# A nanobody on the lysine loop of an MGMT family protein

The most distinctive residue of this site is a lysine, the only positively charged side chain among the target residues at the interface. It sits in a loop between an asparagine and an alanine. Near it are an apolar patch built around a tyrosine, a valine and an isoleucine, a single glutamate, and a second loop containing a glycine and a glutamine. A binder here has to deal with both greasy and polar surface within a short distance.

The target is an MGMT family protein from Hyphomicrobiales, and the sequence shown may be one domain of it. The binder is a nanobody, a single antibody domain that reaches its target mainly through three loops, CDR1, CDR2 and CDR3. Both structures and outcomes are computed, not measured: each sequence change was judged by how a structure prediction model scored the resulting interface. Whether any of these designs binds in reality is unknown.

Target sequence: MASEQTERMVRLLAYVARNKATITYGEFAGIVGGMIARGAGQKLTKELAPHCREQGLPPLWALVVNAGTGQSSDPEVTPADLAHCYSFKWKAPQD

Starting nanobody: QVKLQESGGGLVQPGGSLRLSCASSVPDFSLYNMGWYRQAPGKQRELVAGITSGGSTNYADSVKGRFTISRDDAKNTVFLQMNSLTTEDTAVYYCNALRFTLRGILDYWGQGTQVTVSS

Backbone model:
Amino acid sequence: MASEQTERMVRLLAYVARNKATITYGEFAGIVGGMIARGAGQKLTKELAPHCREQGLPPLWALVVNAGTGQSSDPEVTPADLAHCYSFKWKAPQD
Amino acid sequence: QVKLQESGGGLVQPGGSLRLSCASSVPDFSLYNMGWYRQAPGKQRELVAGITSGGSTNYADSVKGRFTISRDDAKNTVFLQMNSLTTEDTAVYYCNALRFTLRGILDYWGQGTQVTVSS
Repeated sequence: MASEQTERMVRLLAYVARNKATITYGEFAGIVGGMIARGAGQKLTKELAPHCREQGLPPLWALVVNAGTGQSSDPEVTPADLAHCYSFKWKAPQD
Repeated sequence: QVKLQESGGGLVQPGGSLRLSCASSVPDFSLYNMGWYRQAPGKQRELVAGITSGGSTNYADSVKGRFTISRDDAKNTVFLQMNSLTTEDTAVYYCNALRFTLRGILDYWGQGTQVTVSS
């Protein structure tokens, strides 16, 4: 049973994926709401990752990066995870 | 005022190459995800290549291995190297700058540069 916050995370990150982009932890936390940037990693690991596995979605948490490095803070994230998000068959974006 | 200005388009023979440039006046350029899109007459605009603020690249399947996106953050510029061009690559190519902020999504577009591949 997905929370409204989890649904917001998926919608935002699917949009980021369709644009072959990344988003910083700070901006992610602010847009989704109900968390601070330092807590976003836990939300990604605890809430988003199980939901993605359950729904057959790619590893959307890989798209969230540190503003200073441009890289995920999660050491398990690989370039293949980004490629999976970007190659997934998303709906066409609306203008 | 934010401007994205594409250059480098033109007429080229099949099998040829072109290099597109996009000069940007966005503030904090290094924080933007940059992209190249294209639109052929009567078709929808499609993403060709993207490069994230951290330098990770991604490509449409139709251009993989032939096109290379790169960025120079010191010059606020993004590039698209296009090799082994075919007539199917004929389109207007647009530069895009994308950043997600608390106040909204910043999504800027250039005016486009025409690429025509014809013998």

Residues are numbered sequentially along each chain, not by an antibody scheme. The lysine is target K20. In the starting model, binder L47 and N58 pack on it, while binder N33 and T52 cover target A21 and T22 next door. From CDR3, L98 packs on target N19, F100 fills the patch of Y15, V16 and I23, L102 lies on G30, and I105 rests on Y15. Each design below is compared with the running best, which at first is this starting nanobody.

## Beside the lysine: target N19 and K20

The first design carried L98F in CDR3. It was inferior to the start by the score, so the start remained the running best. Binder L98 had packed on target N19, but the model could not place F98 with confidence. Phenylalanine is bulkier and more rigid than leucine, and may not fit this spot.

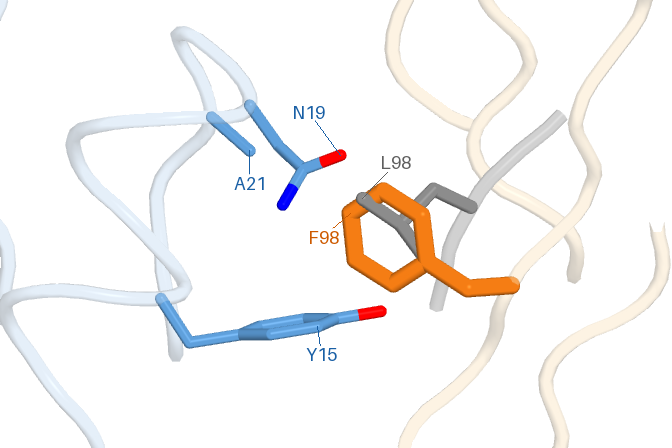
Close-up of L98F, with the old side chain in gray, the new one in orange and target residues Y15, N19 and A21 in blue. Each close-up shows one of several predicted models, with close polar atoms joined by dashes; the text goes by what most predictions agree on, which may be fewer bonds.

The next design joined N58K + L98N, one mutation in CDR2 and one in CDR3. Predicted affinity decreased, and neither mutation was kept. Binder N58 had packed on target K20 and L98 on N19; neither replacement settled into a reliable position. A lysine facing target K20 would put two positive charges together, a likely handicap, but the pair alone cannot show which mutation did the harm.

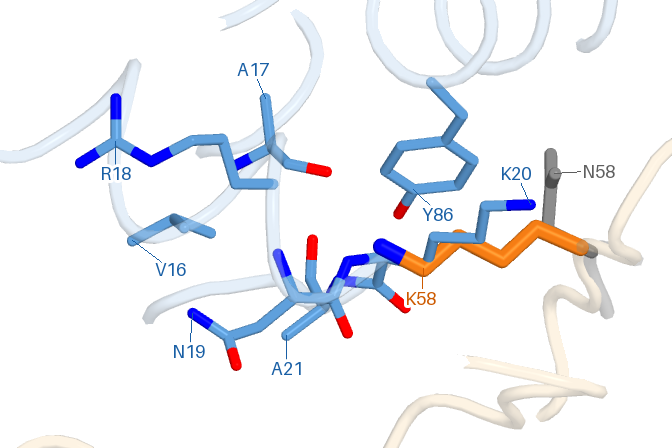
Close-up of N58K, laid onto the earlier design's pose, with target residues V16, A17, R18, N19, K20, A21 and Y86 drawn.

L98N was then made alone on the starting nanobody. It came out behind in the prediction, and the start stayed in place. The leucine's packing on target N19 was again not replaced by any confident contact. Asparagine is smaller in apolar surface and more polar, which probably costs packing here. L98N is therefore damaging by itself, while the effect of N58K remains unresolved.

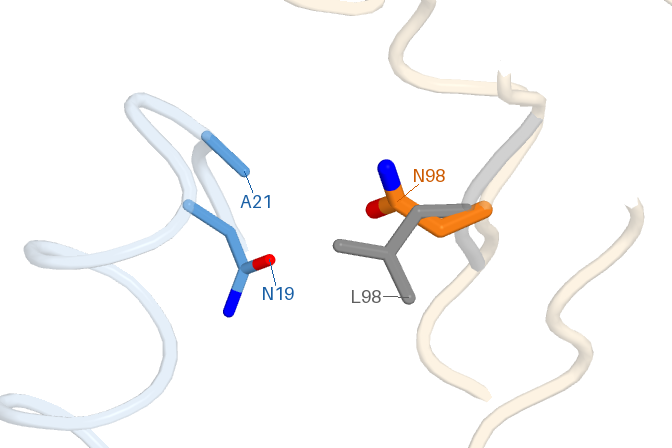
Close-up of L98N, laid onto the earlier design's pose, with target residues N19 and A21 drawn.

## The apolar patch: target Y15, V16 and I23

In the middle of CDR3, F100N replaced an aromatic side chain with a short polar one. The modelled interface deteriorated, and the mutation was dropped. Binder F100 had packed on target Y15, V16 and I23, whereas N100 had no dependable placement. The likely reason is that a polar amide is a poor substitute for an aromatic ring against such greasy neighbors.

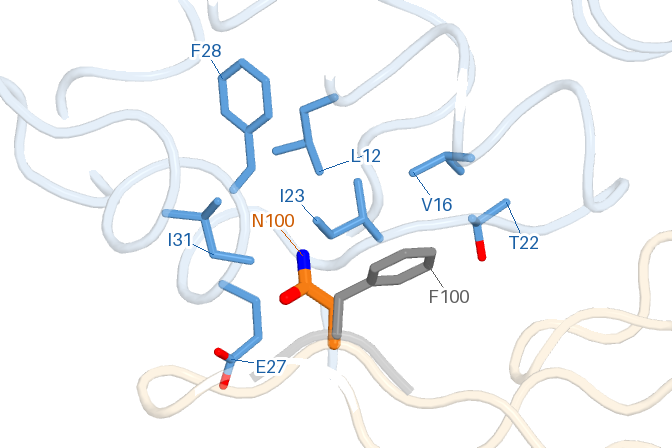
Close-up of F100N, laid onto the earlier design's pose, with target residues L12, V16, T22, I23, E27, F28 and I31 drawn.

F100Q tested a longer amide at the same position. It too was predicted to be damaging, leaving the starting nanobody as the running best. The contacts with target Y15, V16 and I23 were no longer modelled with confidence. Extra length did not rescue the position, which suggests that polarity, more than reach, was the problem with both amides.

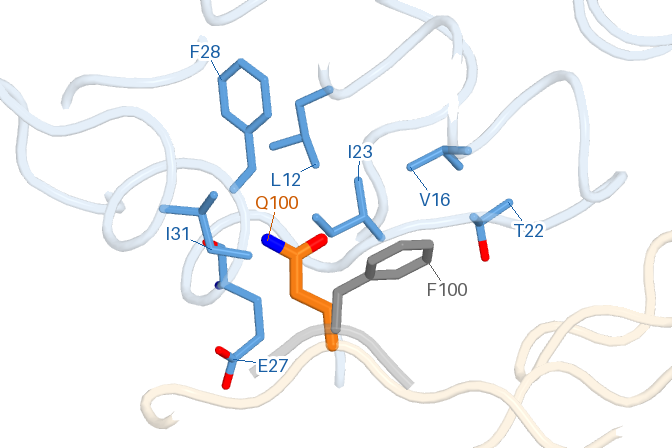
Close-up of F100Q, laid onto the earlier design's pose, with target residues L12, V16, T22, I23, E27, F28 and I31 drawn.

## Over the lysine: CDR2 position 58

Back in CDR2, N58Y put an aromatic side chain where asparagine had been. The modelled interface improved, and this design became the running best. Binder N58 had packed on target K20 alone; Y58 kept that contact and added target Y86. A tyrosine ring offers a broad surface that can lie against both a lysine's carbon chain and another aromatic residue, which plausibly accounts for the gain.

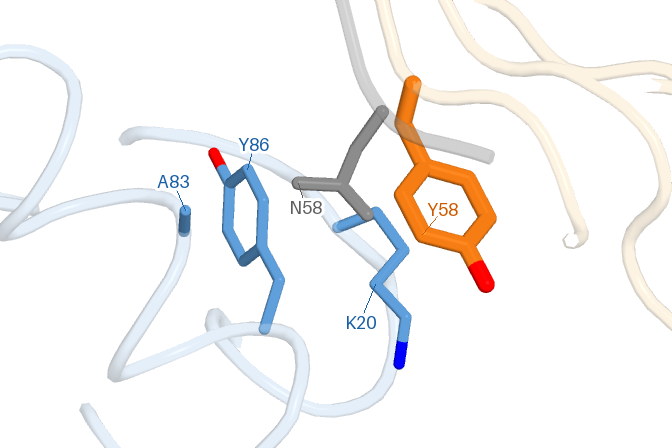
Close-up of N58Y, with target residues K20, A83 and Y86 drawn.

## The far end of CDR3: target G30, I31 and Y15

G104R, made on the N58Y design, introduced a long charged side chain near the end of CDR3. It was inferior by the score and was not carried forward. Binder G104 had made no steady contact with the target; R104 only skimmed target I31, and the neighboring L102 lost its packing on G30. A bulky, charged arginine probably disturbs this part of the loop without earning a useful contact in return.

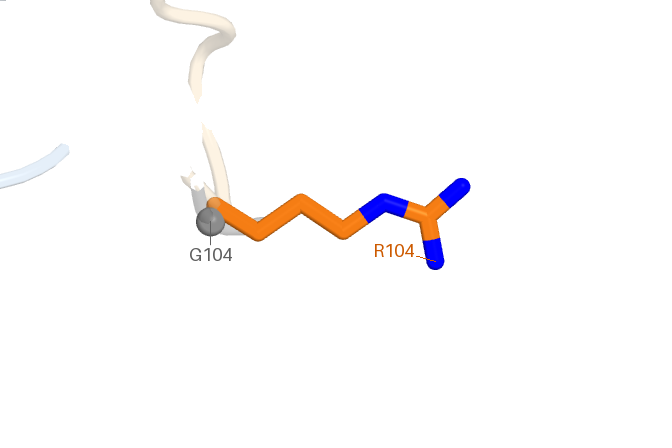
Close-up of G104R, with no target residue close enough to be drawn.

D107I, also made on the N58Y design, replaced an acidic residue with an apolar one. This design came out ahead in the prediction, and D107I joined N58Y in the running best. Yet the contacts hardly explain it: binder D107 had touched target Y15 only marginally, and I107 did the same. Removing a charge near an aromatic residue may have helped, but that is a tentative reading.

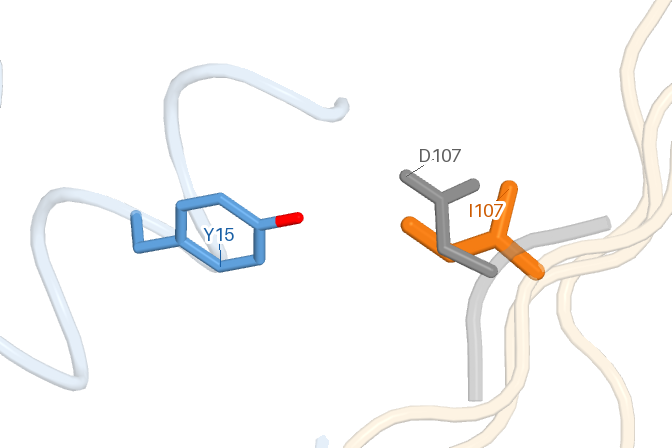
Close-up of D107I, with target residue Y15 drawn.

## The tip of CDR2: target G70, Q71 and L82

G54R placed an arginine at the tip of CDR2. Predicted affinity fell by a large margin, and the glycine was retained. Binder G54 had sat lightly against target G70 and Q71, and the model found no trustworthy position for R54. The simplest inference is one of size: a large side chain was added where the existing fit had none.

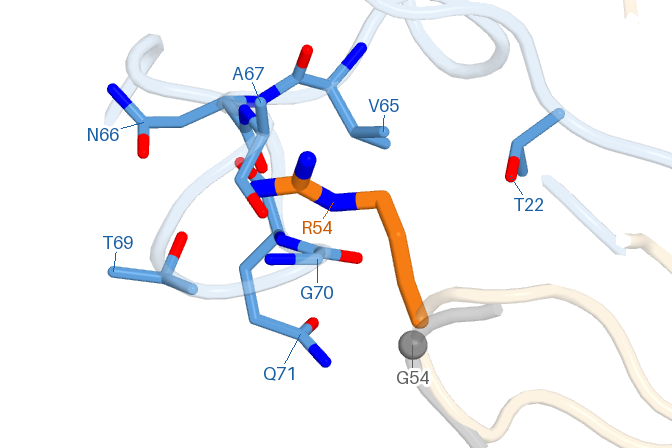
Close-up of G54R, laid onto the earlier design's pose, with target residues T22, V65, N66, A67, T69, G70 and Q71 drawn.

S56N + L98F then combined a CDR2 mutation with one in CDR3. The result was far inferior to the running best, which did not change. Binder S56 had only grazed target L82, and N56 gained no confident contact there; F98 likewise failed to recover the leucine's packing on target N19. L98F had already been damaging on the starting nanobody, so it is the natural suspect, but this design does not reveal what S56N contributed.

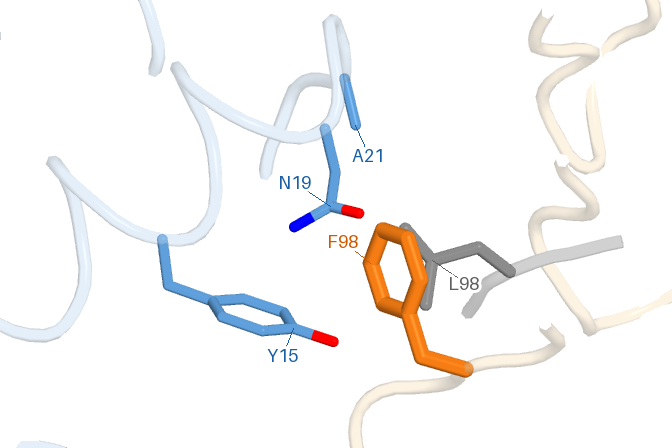
Close-up of L98F, with target residues Y15, N19 and A21 drawn.

## Both loops around the lysine

Y58R + L102I changed CDR2 and CDR3 at once. Together they were predicted to be strongly damaging, and Y58 and L102 were both retained. Binder Y58 had packed on target K20 and Y86, and L102 on G30; none of these contacts was confidently reproduced. An arginine near target K20 would bring like charges together, a plausible penalty, though the share due to L102I cannot be separated.

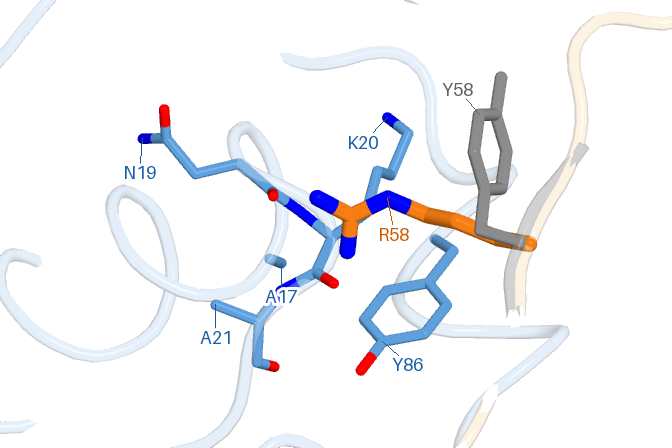
Close-up of Y58R, laid onto the earlier design's pose, with target residues A17, N19, K20, A21 and Y86 drawn.

T52K exchanged a small CDR2 residue for a long, positively charged one. The modelled interface deteriorated badly, so threonine remained. Binder T52 had packed on target A21 and T22, but K52 could not be located reliably. Its charge, close to that of target K20, is a likely cause.

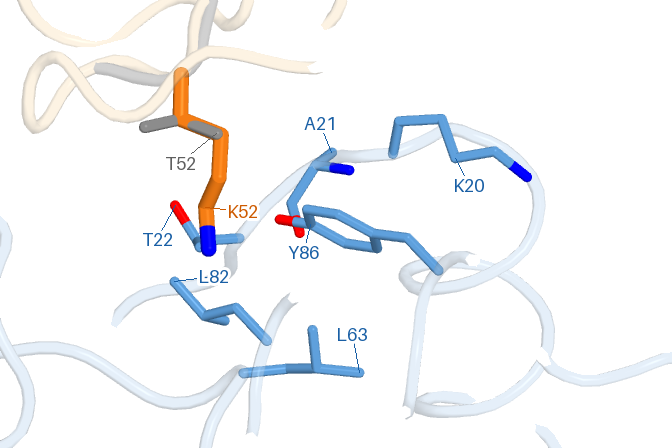
Close-up of T52K, laid onto the earlier design's pose, with target residues K20, A21, T22, L63, L82 and Y86 drawn.

L98F was next made alone on the running best, which carried N58Y and D107I. It came out far behind in the prediction and was set aside. As before, F98 had no confident replacement for the leucine's packing on target N19. This shows that L98F is enough to cause a large predicted loss in this background without S56N, consistent with a poor fit for the bulkier ring.

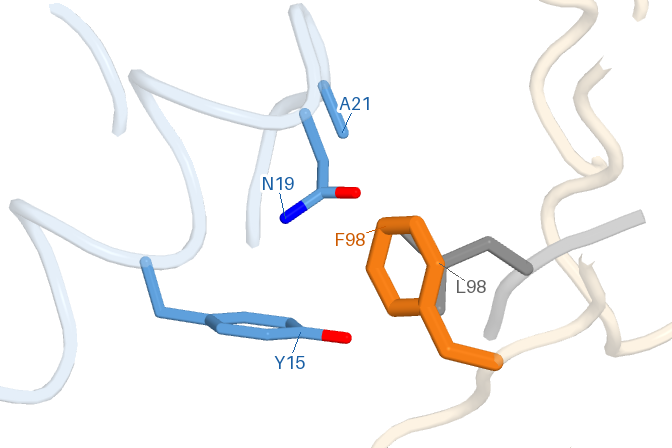
Close-up of L98F, with target residues Y15, N19 and A21 drawn.

## The apolar patch and its glutamate: target E27

F100Y kept the aromatic ring and added a hydroxyl group. Even so, it was much inferior by the score, and F100 stayed. In the running best, binder F100 packed on target Y15, V16, I23, E27 and I31; Y100 kept only the first three. Elsewhere, binder L31 gained packing on target A67 and R99 gained a salt bridge with E27, but these did not offset the loss. The added polarity may be unwelcome in an apolar patch.

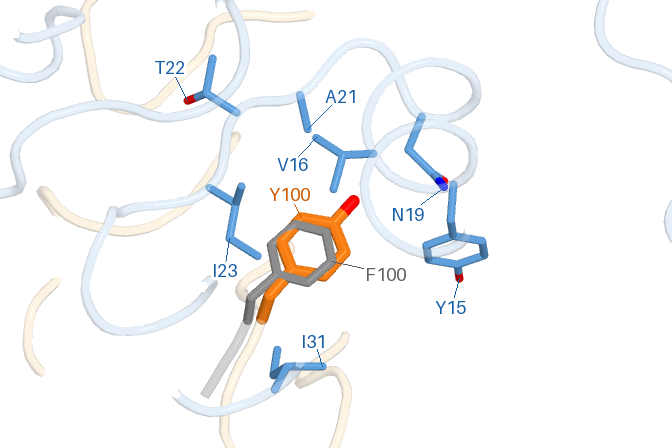
Close-up of F100Y, with target residues Y15, V16, N19, A21, T22, I23 and I31 drawn.

## CDR3 from G30 back to N19

L102F enlarged an apolar side chain in CDR3. The design was superior by the score and became the running best, now with N58Y, D107I and L102F. Binder L102 had packed on target G30, and F102 packed there too, so the list of contacts does not show the source of the gain. A larger apolar surface beside the glycine is a reasonable explanation.

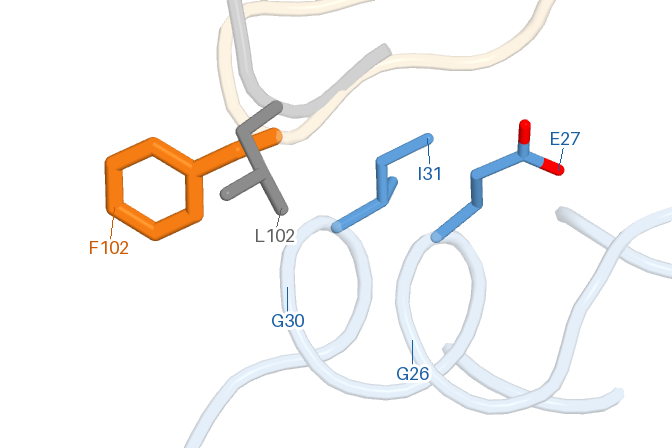
Close-up of L102F, with target residues G26, E27, G30 and I31 drawn.

L98E set an acidic side chain at the position facing target N19. A large drop in predicted affinity followed, and leucine was kept. E98 had no confident pose to replace the leucine's packing. Losing apolar surface to a charged group probably hurts here, in line with the earlier result for L98N.

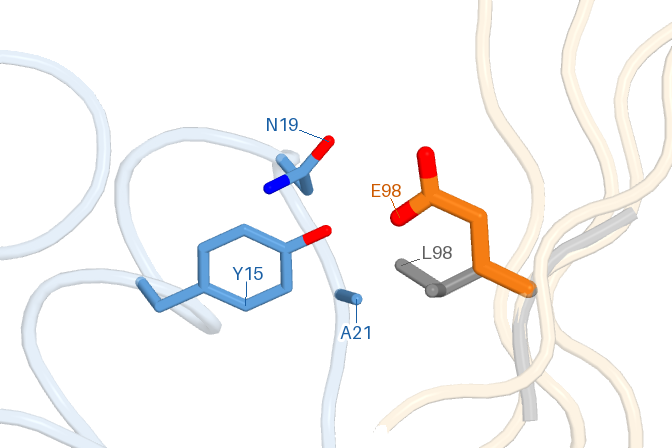
Close-up of L98E, laid onto the earlier design's pose, with target residues Y15, N19 and A21 drawn.

## CDR2 and CDR3 at target L82 and Y15

S56N + I105M altered both loops on the L102F design. The pair was predicted to be advantageous, and both mutations were carried forward. Where binder S56 had only brushed target L82, N56 packed on it; M105 kept the packing on target Y15 that I105 had made. Binder L31 now packed on target A67 and R99 formed a salt bridge with E27, while F100 gained A21 but lost L12, E27 and I31. The larger side chain at position 56 may help cover L82, but the credit cannot be divided between the two mutations.

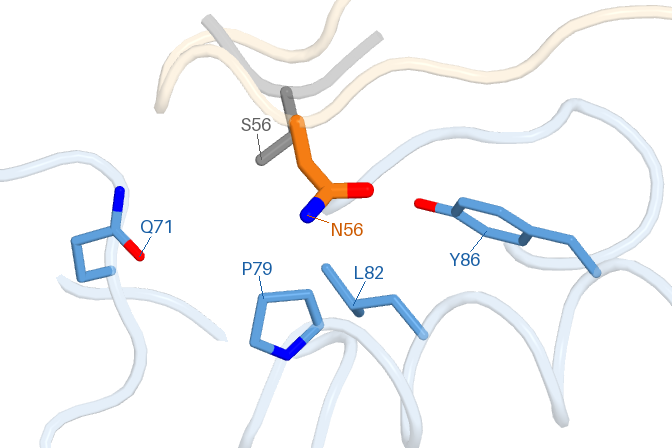
Close-up of S56N, with target residues Q71, P79, L82 and Y86 drawn.

This last design is the overall best. It carries N58Y, D107I, L102F, S56N and I105M, and its modelled interface scores far better than that of the starting nanobody.

Final nanobody: QVKLQESGGGLVQPGGSLRLSCASSVPDFSLYNMGWYRQAPGKQRELVAGITSGGNTYYADSVKGRFTISRDDAKNTVFLQMNSLTTEDTAVYYCNALRFTFRGMLIYWGQGTQVTVSS

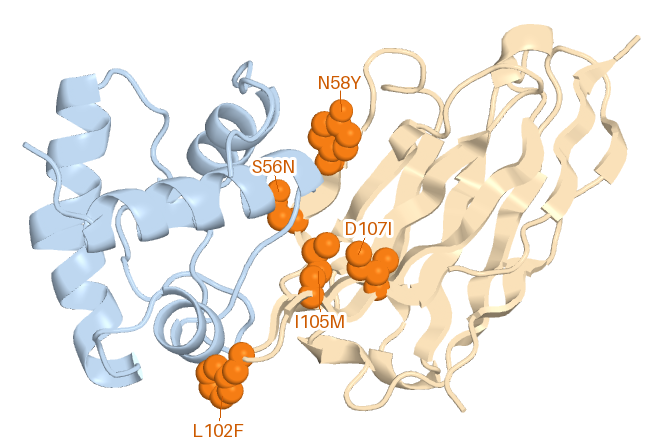
The whole final complex, with the target in pale blue, the binder in pale orange and the side chains that differ from the start as orange spheres.

## What this target wants from a binder

The predictions favor an apolar CDR3 set against a compact, mostly uncharged CDR2. At position 100, facing target Y15, V16, A21 and I23, they favor phenylalanine: both amides failed, and so did tyrosine, despite its ring. At position 98, beside target N19, they favor leucine over a larger aromatic, a polar amide or an acid. Position 102, on target G30, gains from phenylalanine, while arginine at 104 is best avoided. Isoleucine at 107 is favored over aspartate, although the contacts give little reason.

Around target K20, a broad aromatic side chain at position 58 is favored, reaching Y86 as well. Added positive charge looks unpromising: lysine at position 52 was clearly damaging, while lysine and arginine at 58 were tried only alongside other mutations. Small residues suit the rest of CDR2, with threonine at 52 on target A21 and T22, and glycine at 54, whose backbone hydrogen bonds to target Q71 in the final model. Asparagine at 56 and methionine at 105 are supported as a pair, not individually.

Two polar contacts complete the final model. The side chain of binder N33 hydrogen bonds to the backbone of target T22, and binder R99 pairs with target E27. Both are worth preserving, though neither position was mutated. The R99 salt bridge also appeared in the F100Y design, which fared much worse, so it cannot make up for a poorly filled apolar patch.